Workshop notes: a nanobody against a bacterial heme oxygenase

The target is the biliverdin-producing heme oxygenase from Acetobacter, an enzyme of the family that breaks down heme. The binder is a nanobody, a small single-domain antibody fragment. Every structure and every binding effect described here is a computer prediction, not a laboratory measurement. Residues are numbered sequentially along each chain.

Target sequence: MTSLAAYKRYLASILALRGGVESCFQHISWPDFFEGWHPTTLLPVLNQDARDMAISPDVFSSVALPATISALMGMVYVVEGASLGAQILVKQASLLGLGEEFGARHLFVQSGSLDNWKVFLSLLDKTPAFDKEQAVDSARNLFCSALDAVKKVDAQQGLLHG
Starting nanobody: EVQLVESGGGLVQTGGSLRLSCTASGSILSFKMMGWYRQVPGTQYELVAGITRSGKLVYEDSVKGRFTISRDNAKNTLYLQMNSLKPEDTGMYYCAGRDKITDSMSWGQGTQVTVSS

Predicted starting complex, target first:
């Protein structure tokens, strides 16, 4: 991300995706072996970042409920795994003048959730009857939802400019 | 409630300059960020330039190198120096501040900037 325009496209896209994912999380019966653990949520701080950047509310991505524990783990792997790259994104946003005070709060929350990622990895190791293909399919579906969010953001940008 | 009042807009030719001012009715230190937003007719608002309480600066890509945001905390005033103006800079310019406690935005009423060919 080397421009504010690129950052705004990213922000609108992740807001749309996280809106869908975190709405989905509200309907999940979390497995007992999670012992009350949940994935990191970003939506409240993403809404603050969107207001800073004058990004209008968008339609959230459609995210299917996982049908199995393995599909759930695949989804959560993608969501929590994003924390591994967040420190790079924090530095890139900082070069644009964005940070915890303005426009990039979600990246600081995400970069601070590394302990949550470590706990998730231990839960993944404990997943009963883990089916790798179901986890991979779930991850692929979430990636497709992310691409759809990008396409929707790009279509809206074309209408505003065209 | 802190009120924001913009001034300094007007009509100018391409290549010209304007300096916008935004005077607050109270301390601008109550804001964690202040900025200038603009609305070009037929579009949504966009952030033009921002300055955080810690002094970090953000600029819209199309204004980098041409516009300079600054503030004077003692005068409770935010500035936007606009140089090398282009017709696409035409729009209503709004001063805004984000309250450090409530996270709500305070907005001015705006000042018109019109750049002729």
């Amino acid at each position: 991300m080397t421009s504010l325009a690129a950052y705004k496209r990213y922000l609108a896209s992740i807001l749309a995706l996280r809106g869908g994912v975190e709405s989905c999380f509200q309907h999940i019966s979390w497995p007992d072996f999670f012992e009350g653990w949940h994935p990191t949520t970003l939506l409240p701080v993403l809404n603050q970042d969107a207001r800073d950047m004058a990004i209008s509310p968008d339609v959230f991505s459609s995210v299917a409920l996982p049908a199995t524990i393995s599909a759930l783990m695949g989804m959560v792997y993608v969501v929590e795994g994003a924390s591994l790259g967040a420190q790079i994104l924090v530095k890139q946003a900082s070069l644009l003048g964005l940070g915890e005070e303005f426009g990039a709060r979600h990246l600081f929350v995400q970069s601070g959730s590394l302990d949550n990622w470590k706990v998730f990895l231990s839960l993944l190791d404990k997943t009963p009857a883990f089916d790798k293909e179901q986890a991979v399919d779930s991850a692929r579906n979430l990636f497709c939802s992310a691409l759809d969010a990008v396409k929707k953001v790009d279509a809206q940008q074309g209408l505003l400019h065209g | 409630e802190v009120q924001l009042v913009e001034s300094g807009g007007g009509l100018v030719q391409t290549g010209g300059s304007l300096r916008l001012s935004c005077t607050a009715s109270g301390s601008i230190l109550s804001f964690k960020m202040m900025g200038w937003y603009r609305q070009v007719p037929g579009t949504q608002y966009e952030l033009v330039a921002g300055i955080t309480r810690s002094g970090k600066l953000v600029y819209e890509d199309s204004v980098k190198g041409r516009f300079t945001i600054s503030r004077d905390n003692a005068k409770n005033t935010l500035y936007l120096q606009m140089n090398s103006l282009k017709p696409e800079d035409t729009g209503m310019y709004y001063c805004a501040g984000r309250d450090k406690i409530t996270d709500s935005m305070s907005w001015g009423q705006g000042t018109q900037v019109t750049v002729s060919s």

The starting design sits on a patch that mixes greasy and charged residues. On the greasy side, the binder's Val58, in the second binding loop (CDR2), packs against the target's Leu4, Leu98 and Phe102. Met33 in CDR1 and the framework residue Leu47 also rest on Phe102. Nearby, Thr52 and Ser54 of CDR2 hydrogen-bond to the target's Glu101. On the charged side, the binder's CDR3 brings Asp103 to the target's Gln48 and Arg105, while Arg98 pairs with Asp52 but also lies near Arg51 and Arg105. Framework residues Tyr37 and Asp61 hydrogen-bond to the target's backbone. This design is the first current lead, and each candidate below is compared with the lead of its moment.

1. Q: Label the candidate carrying S54D and L57F, both edits in CDR2, as gain, loss or neutral for predicted binding.
A: Loss, and a large one by prediction. The current lead stays. In the lead, Ser54 hydrogen-bonds to the target's Glu101, and Leu57 lightly touches Leu96 and Gly97. With both edits in place, the model finds no placement it can trust, so new contacts can't be read. One plausible reason is that Asp54 sets a negative charge facing the negative Glu101. The edits are not tested apart.

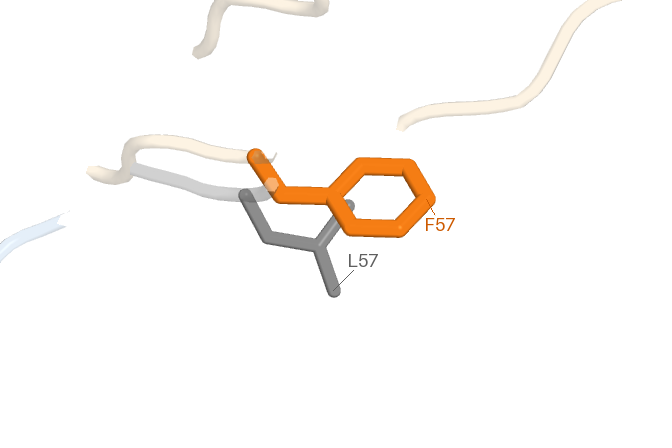
Close-up of L57F, with the old side chain in gray and the new one in orange; no target residue is close enough to be drawn. Here and below, any dashes link polar atoms that lie close in one sampled model; only those that persist from model to model count as bonds in the text.

2. Q: With respect to the target, is the L29S candidate, a single edit in CDR1, predicted to improve on the current lead?
A: Yes, an improvement is predicted, and L29S is carried forward. Neither the old Leu29 nor the new Ser29 makes steady contact with the target, so the contacts do not explain the gain. A polar side chain may simply suit a position away from the interface better than a greasy one.

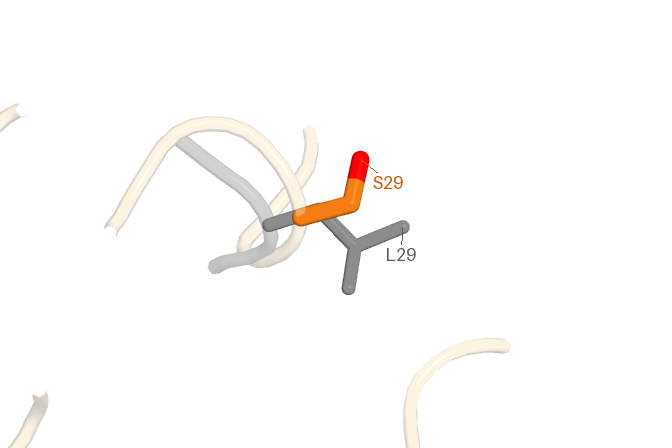
Close-up of L29S; no target residue is close enough to be drawn.

3. Q: Would S54G, L57V and Y59H, three edits made together in CDR2, hurt how this binder is expected to stick to the target?
A: Yes, they are predicted to hurt badly, and the lead is unchanged. Before the edits, Ser54 hydrogen-bonds to the target's Glu101, while Leu57 and Tyr59 make only light contact, with Leu96 and Gly97 and with Leu4. Afterward the predicted complex loses its definition. Glycine has no side chain to offer Glu101, which may contribute, but the blame cannot be divided among the three.

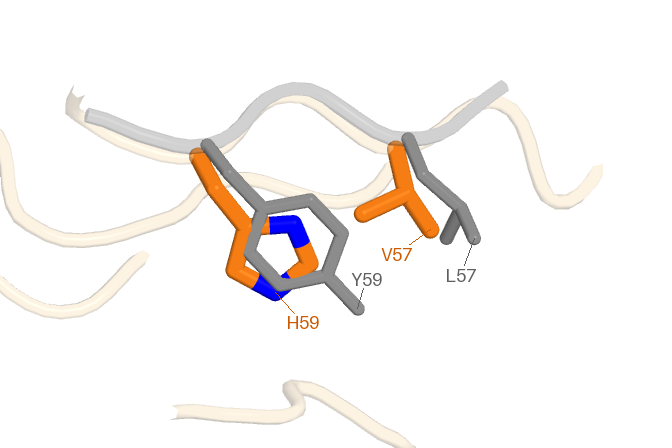
Close-up of L57V and Y59H; no target residue is close enough to be drawn.

4. Q: State whether V58I, a single edit in CDR2, is favourable or unfavourable for predicted binding.
A: Unfavourable, by a plain margin in the prediction, so Val58 stays in the lead. The contacts would suggest otherwise: Ile58 still packs on the target's Leu4, Leu98 and Phe102 and adds Gly97, which the binder's Lys56 now reaches too. No listed contact is lost, so the drop goes unexplained. More contact does not guarantee a better prediction.

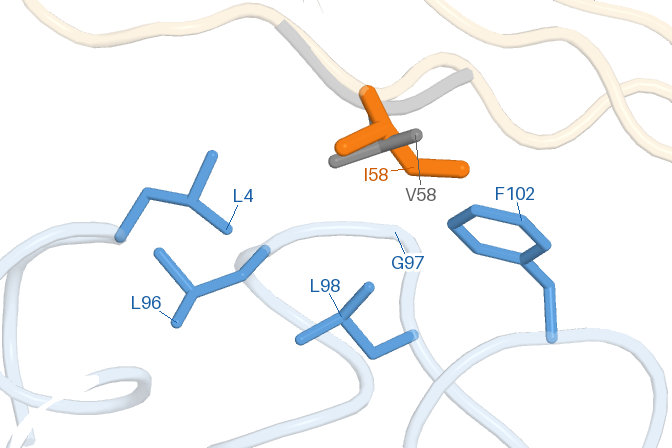
Close-up of V58I, with the target's Leu4, Leu96, Gly97, Leu98 and Phe102.

5. Q: Which direction does predicted binding move when V58I returns alongside R98L and S104E, two edits in CDR3?
A: Upward, according to the prediction, and all three edits are carried forward. Ile58 packs as it did in the previous candidate. Arg98 gives up a salt bridge with the target's Asp52, and Leu98 makes only light contacts in the same area. Glu104 comes near Arg51, and Asp103 gains a backbone hydrogen bond to that residue. A likely help is that Leu98 removes a positive charge from beside the target's Arg51 and Arg105. V58I alone is predicted to hurt, but nothing separates R98L from S104E.

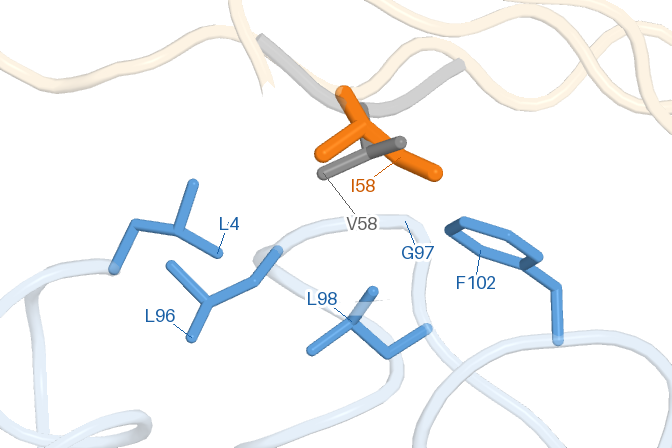
Close-up of V58I, with the target's Leu4, Leu96, Gly97, Leu98 and Phe102.

6. Q: True or false: I58H, a single CDR2 edit, makes the candidate a weaker predicted binder of the target.
A: True, it becomes much weaker by prediction, and Ile58 stays. In the lead, Ile58 packs among the target's Leu4, Gly97, Leu98 and Phe102. With His58, no reliable pose emerges. Histidine is more polar than isoleucine and probably fits this greasy setting poorly. Because the edit is made alone, the loss belongs to it.

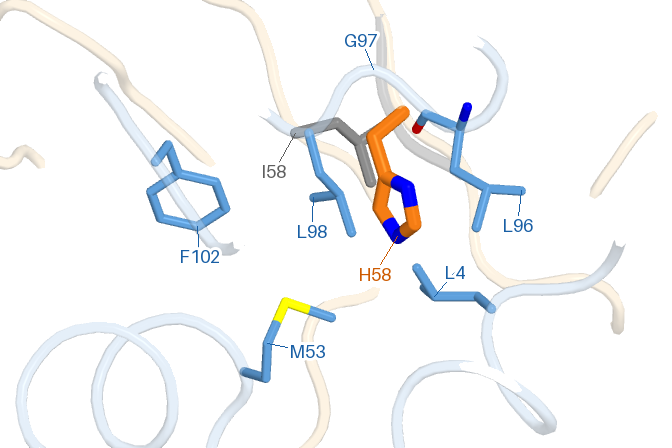
Close-up of I58H, laid onto the earlier design's pose, with the target's Leu4, Met53, Leu96, Gly97, Leu98 and Phe102.

7. Q: Label the candidate with K56H and I58W in CDR2 and L98H in CDR3 as gain, loss or neutral for predicted binding.
A: Loss, again a large predicted one, and the lead holds. Lys56 starts with a hydrogen bond to the target's Ser94 and packing on Gly97, Ile58 fills the greasy patch, and Leu98 lies lightly beside Arg51, Asp52 and Phe102. None of these contacts can be followed into the candidate, whose pose is unreliable. Tryptophan may be too bulky for the space isoleucine occupies, though the three edits cannot be told apart.

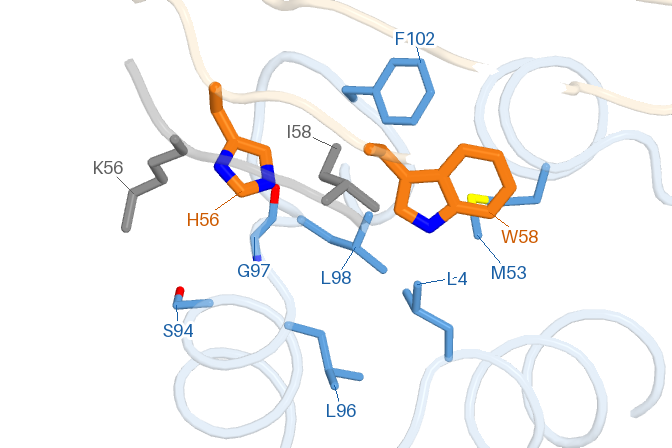
Close-up of I58W and K56H, with the target's Leu4, Met53, Ser94, Leu96, Gly97, Leu98 and Phe102.

8. Q: With respect to the target, is the K32R candidate, a single edit in CDR1, predicted to improve on the current lead?
A: No, the two are predicted to be roughly equal, and the lead keeps Lys32. Arg32 still packs on the target's Glu101 and still sits near the like-charged Arg105. Elsewhere, Ser54 gains hydrogen bonds to Glu101, while the binder's Met105 no longer packs on Arg51. Both side chains are long and positively charged, which probably explains the small effect.

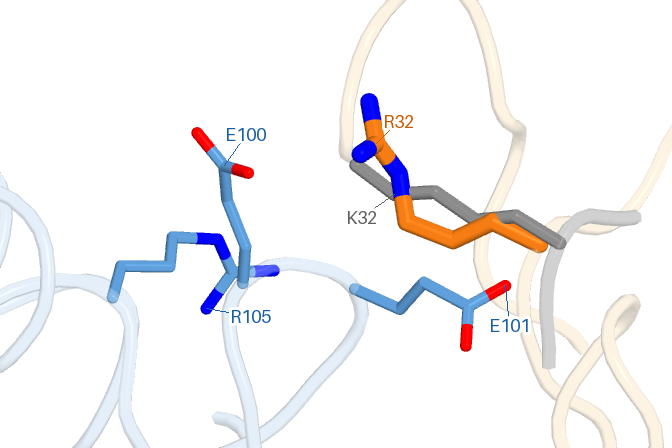
Close-up of K32R, with the target's Glu100, Glu101 and Arg105.

9. Q: Would T52A in CDR2 together with D103T in CDR3 hurt how this binder is expected to stick to the target?
A: Yes, the pair is predicted to hurt, and neither edit is kept. Thr52's light contact with the target's Gly97 and Glu101 disappears with alanine. Thr103 keeps the hydrogen bond to Gln48 and the backbone hydrogen bond to Arg51, but Asp103's salt bridges with Arg51 and Arg105 are gone. Losing that negative charge is a plausible cause, though T52A may share in it.

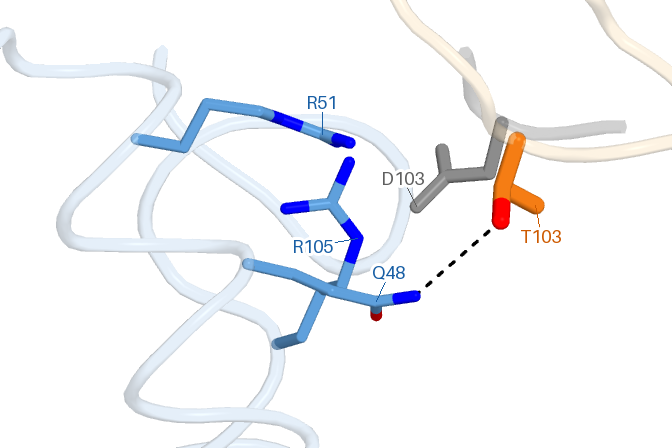
Close-up of D103T, with the target's Gln48, Arg51 and Arg105.

10. Q: State whether L57I in CDR2 combined with L98D in CDR3 is favourable or unfavourable for predicted binding.
A: Unfavourable, and strongly so in the prediction; the lead stays. Asp98 does form salt bridges with the target's Arg51 and Arg105, and Ser54 gains a hydrogen bond to Glu101. Against that, Ile57 loses Leu57's light touch, Lys32 no longer packs on Glu101, and Asp61 loses its contacts with Leu4. Position 98 also lies near the target's acidic Asp52 and Glu101, which may make a negative charge costly there. The contacts do not fully account for so large a drop.

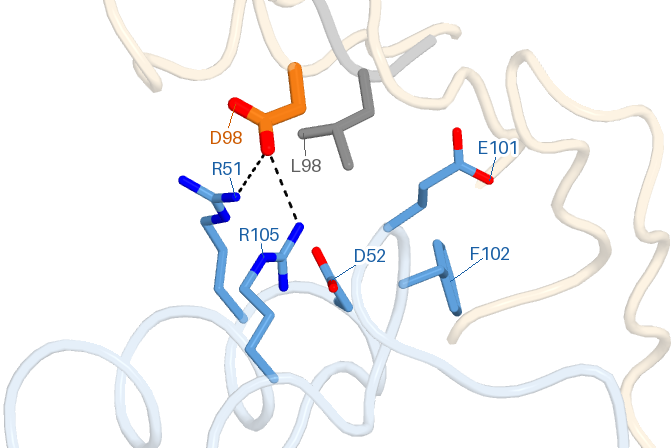
Close-up of L98D, with the target's Arg51, Asp52, Glu101, Phe102 and Arg105.

11. Q: Which direction does predicted binding move with M33A in CDR1 and M105Y in CDR3?
A: Upward, by prediction, and both edits join the lead. The smaller Ala33 still packs on the target's Phe102. Met105 packs only on Arg51, whereas Tyr105 packs on Arg51 and Asp52 and hydrogen-bonds to Asp52. Ser54 also gains a hydrogen bond to Glu101, while Lys32 loses its packing there. Tyrosine's mix of aromatic ring and polar hydroxyl probably suits this charged spot, but the two edits are not separated.

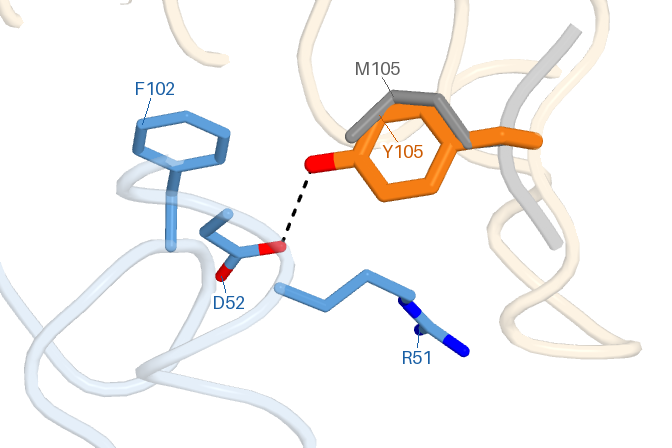
Close-up of M105Y, with the target's Arg51, Asp52 and Phe102.

12. Q: True or false: I58T in CDR2, with D103Y and Y105R in CDR3, makes the candidate a weaker predicted binder of the target.
A: True, it is predicted to be much weaker, and the lead is untouched. The edits replace Ile58 in the greasy patch, Asp103 with its hydrogen bonds to the target's Gln48 and Arg51, and Tyr105 on Arg51 and Asp52. The model cannot place the result with confidence. Arg105 would bring a positive charge close to the target's Arg51, one possible problem among three edits.

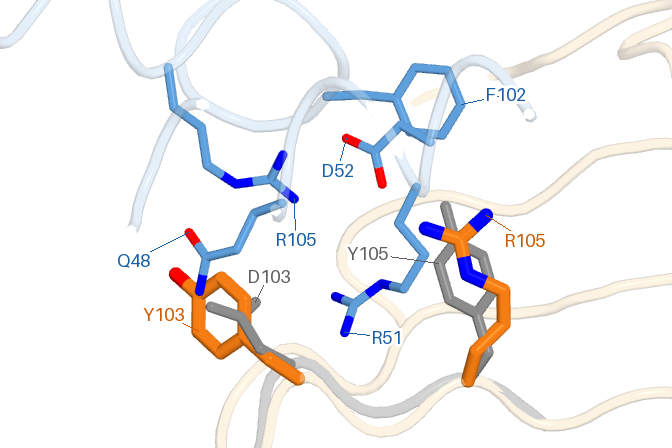
Close-up of D103Y and Y105R, laid onto the earlier design's pose, with the target's Gln48, Arg51, Asp52, Phe102 and Arg105.

13. Q: Label the candidate with T52P and Y59R in CDR2 and D103S in CDR3 as gain, loss or neutral for predicted binding.
A: Loss, a plain one in the prediction, and the lead remains. Pro52 gives up Thr52's hydrogen bond to the target's Glu101, and Ser54 loses its own. The binder's Arg53 gains a salt bridge with Glu101. Arg59 touches Leu4 as lightly as Tyr59 did, while Ser103 loses the hydrogen bonds to Gln48 and Arg51. The new salt bridge probably does not repay the polar contacts lost, whichever edit matters most.

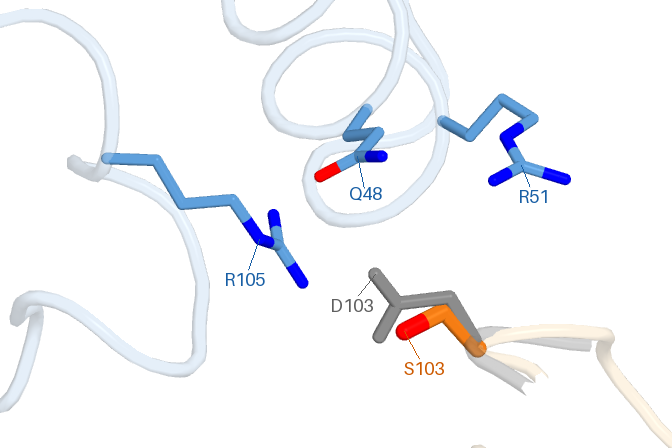
Close-up of D103S, with the target's Gln48, Arg51 and Arg105.

14. Q: With respect to the target, is the candidate with T52V and K56A in CDR2 and Y105M in CDR3 predicted to improve on the current lead?
A: No, it is predicted to be roughly equal, so the lead stays. Val52 only brushes the target's Glu101, where Thr52 hydrogen-bonds, and Ser54's bond to Glu101 goes too. Ala56 still packs on Gly97. Met105 keeps Arg51 but loses Asp52. In return, the binder's Lys32 packs on Glu101 and Arg53 forms a salt bridge with it. These gains may offset the losses.

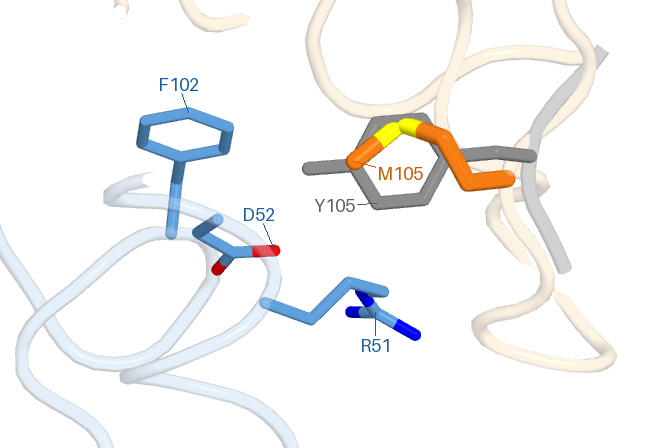
Close-up of Y105M, with the target's Arg51, Asp52 and Phe102.

15. Q: Would T52N in CDR2 and D103Q in CDR3 hurt how this binder is expected to stick to the target?
A: Yes, the prediction is a large setback, and the lead keeps Thr52 and Asp103. Asn52 makes no steady contact, so the hydrogen bond to the target's Glu101 is lost, along with Ser54's. Gln103 only grazes Gln48 and Arg51, where Asp103 has hydrogen bonds. Glutamine is polar but uncharged, and so may be a poor stand-in beside arginines. The two edits share the blame.

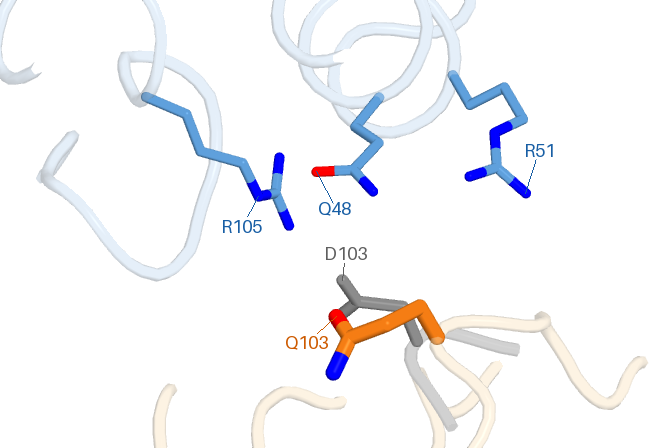
Close-up of D103Q, with the target's Gln48, Arg51 and Arg105.

16. Q: State whether S54R and L57Q in CDR2, with Y105M in CDR3, are favourable or unfavourable for predicted binding.
A: Unfavourable, by a plain predicted margin, and none is kept. Arg54 only skims the target's Glu101, where Ser54 hydrogen-bonds. Gln57 touches Leu96 and Gly97 as lightly as Leu57 does. Met105 keeps its packing on Arg51 but loses both contacts with Asp52. The lost polar contacts probably matter, though no single edit can be charged with the result.

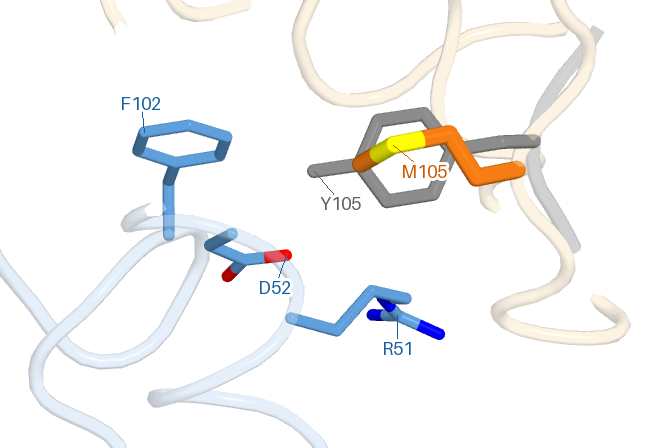
Close-up of Y105M, with the target's Arg51, Asp52 and Phe102.

17. Q: Which direction does predicted binding move with A33G, a single edit in CDR1?
A: Downward, plainly, in the prediction, and Ala33 stays. Ala33 packs on the target's Phe102, while Gly33 has no steady contact with the target. The lost methyl group is the likely reason, and since the edit is made alone, the drop belongs to it.

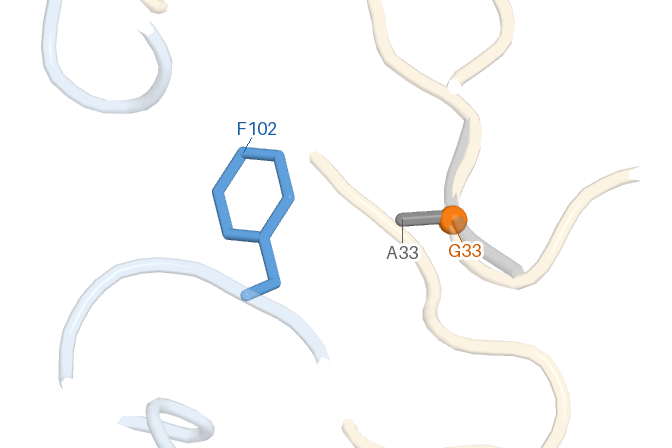
Close-up of A33G, with the target's Phe102.

The best design overall is therefore the lead set by M33A and M105Y, which also carries L29S, V58I, R98L and S104E. It is predicted to bind far better than the starting design, and its modelled interface is confident.

Final nanobody: EVQLVESGGGLVQTGGSLRLSCTASGSISSFKAMGWYRQVPGTQYELVAGITRSGKLIYEDSVKGRFTISRDNAKNTLYLQMNSLKPEDTGMYYCAGLDKITDEYSWGQGTQVTVSS

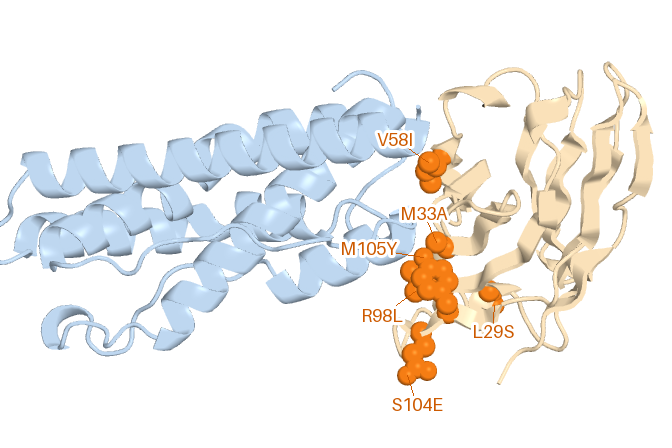
The whole final complex, with the target in pale blue, the binder in pale orange and the side chains that differ from the start as orange spheres.

What this target wants from a binder

The predictions favor a greasy side chain of moderate size at position 58, against the target's Leu4, Leu98 and Phe102. Histidine fails there on its own, and tryptophan and threonine appear only in failing groups. Valine and isoleucine both serve, though the switch to isoleucine alone is predicted to hurt in the starting design. At position 33, small alanine is favored over glycine because it still reaches Phe102.

At position 103, the predictions favor aspartate, near the target's Gln48, Arg51 and Arg105. Threonine, tyrosine, serine and glutamine all come with losses, though never alone. Position 98 seems to prefer uncharged, greasy leucine. Arginine gives way to it in a winning group, and histidine and aspartate appear in heavy losses. At position 105, tyrosine reaches Asp52 as well as Arg51, but methionine also appears in a candidate that holds level, so the preference is soft.

Around the target's Glu101, small polar Thr52 and Ser54 are the safer choice. Aspartate, glycine and arginine at 54 all sit in losing groups, yet valine at 52 is tolerated in one combination. Position 32 accepts either lysine or arginine. Leu57 is best left alone, since every candidate that changes it loses, always with other edits present.

The things to avoid are polar groups in the greasy patch, positive charge crowding Arg51 and Arg105, and trust in a single new salt bridge to pay for contacts lost elsewhere.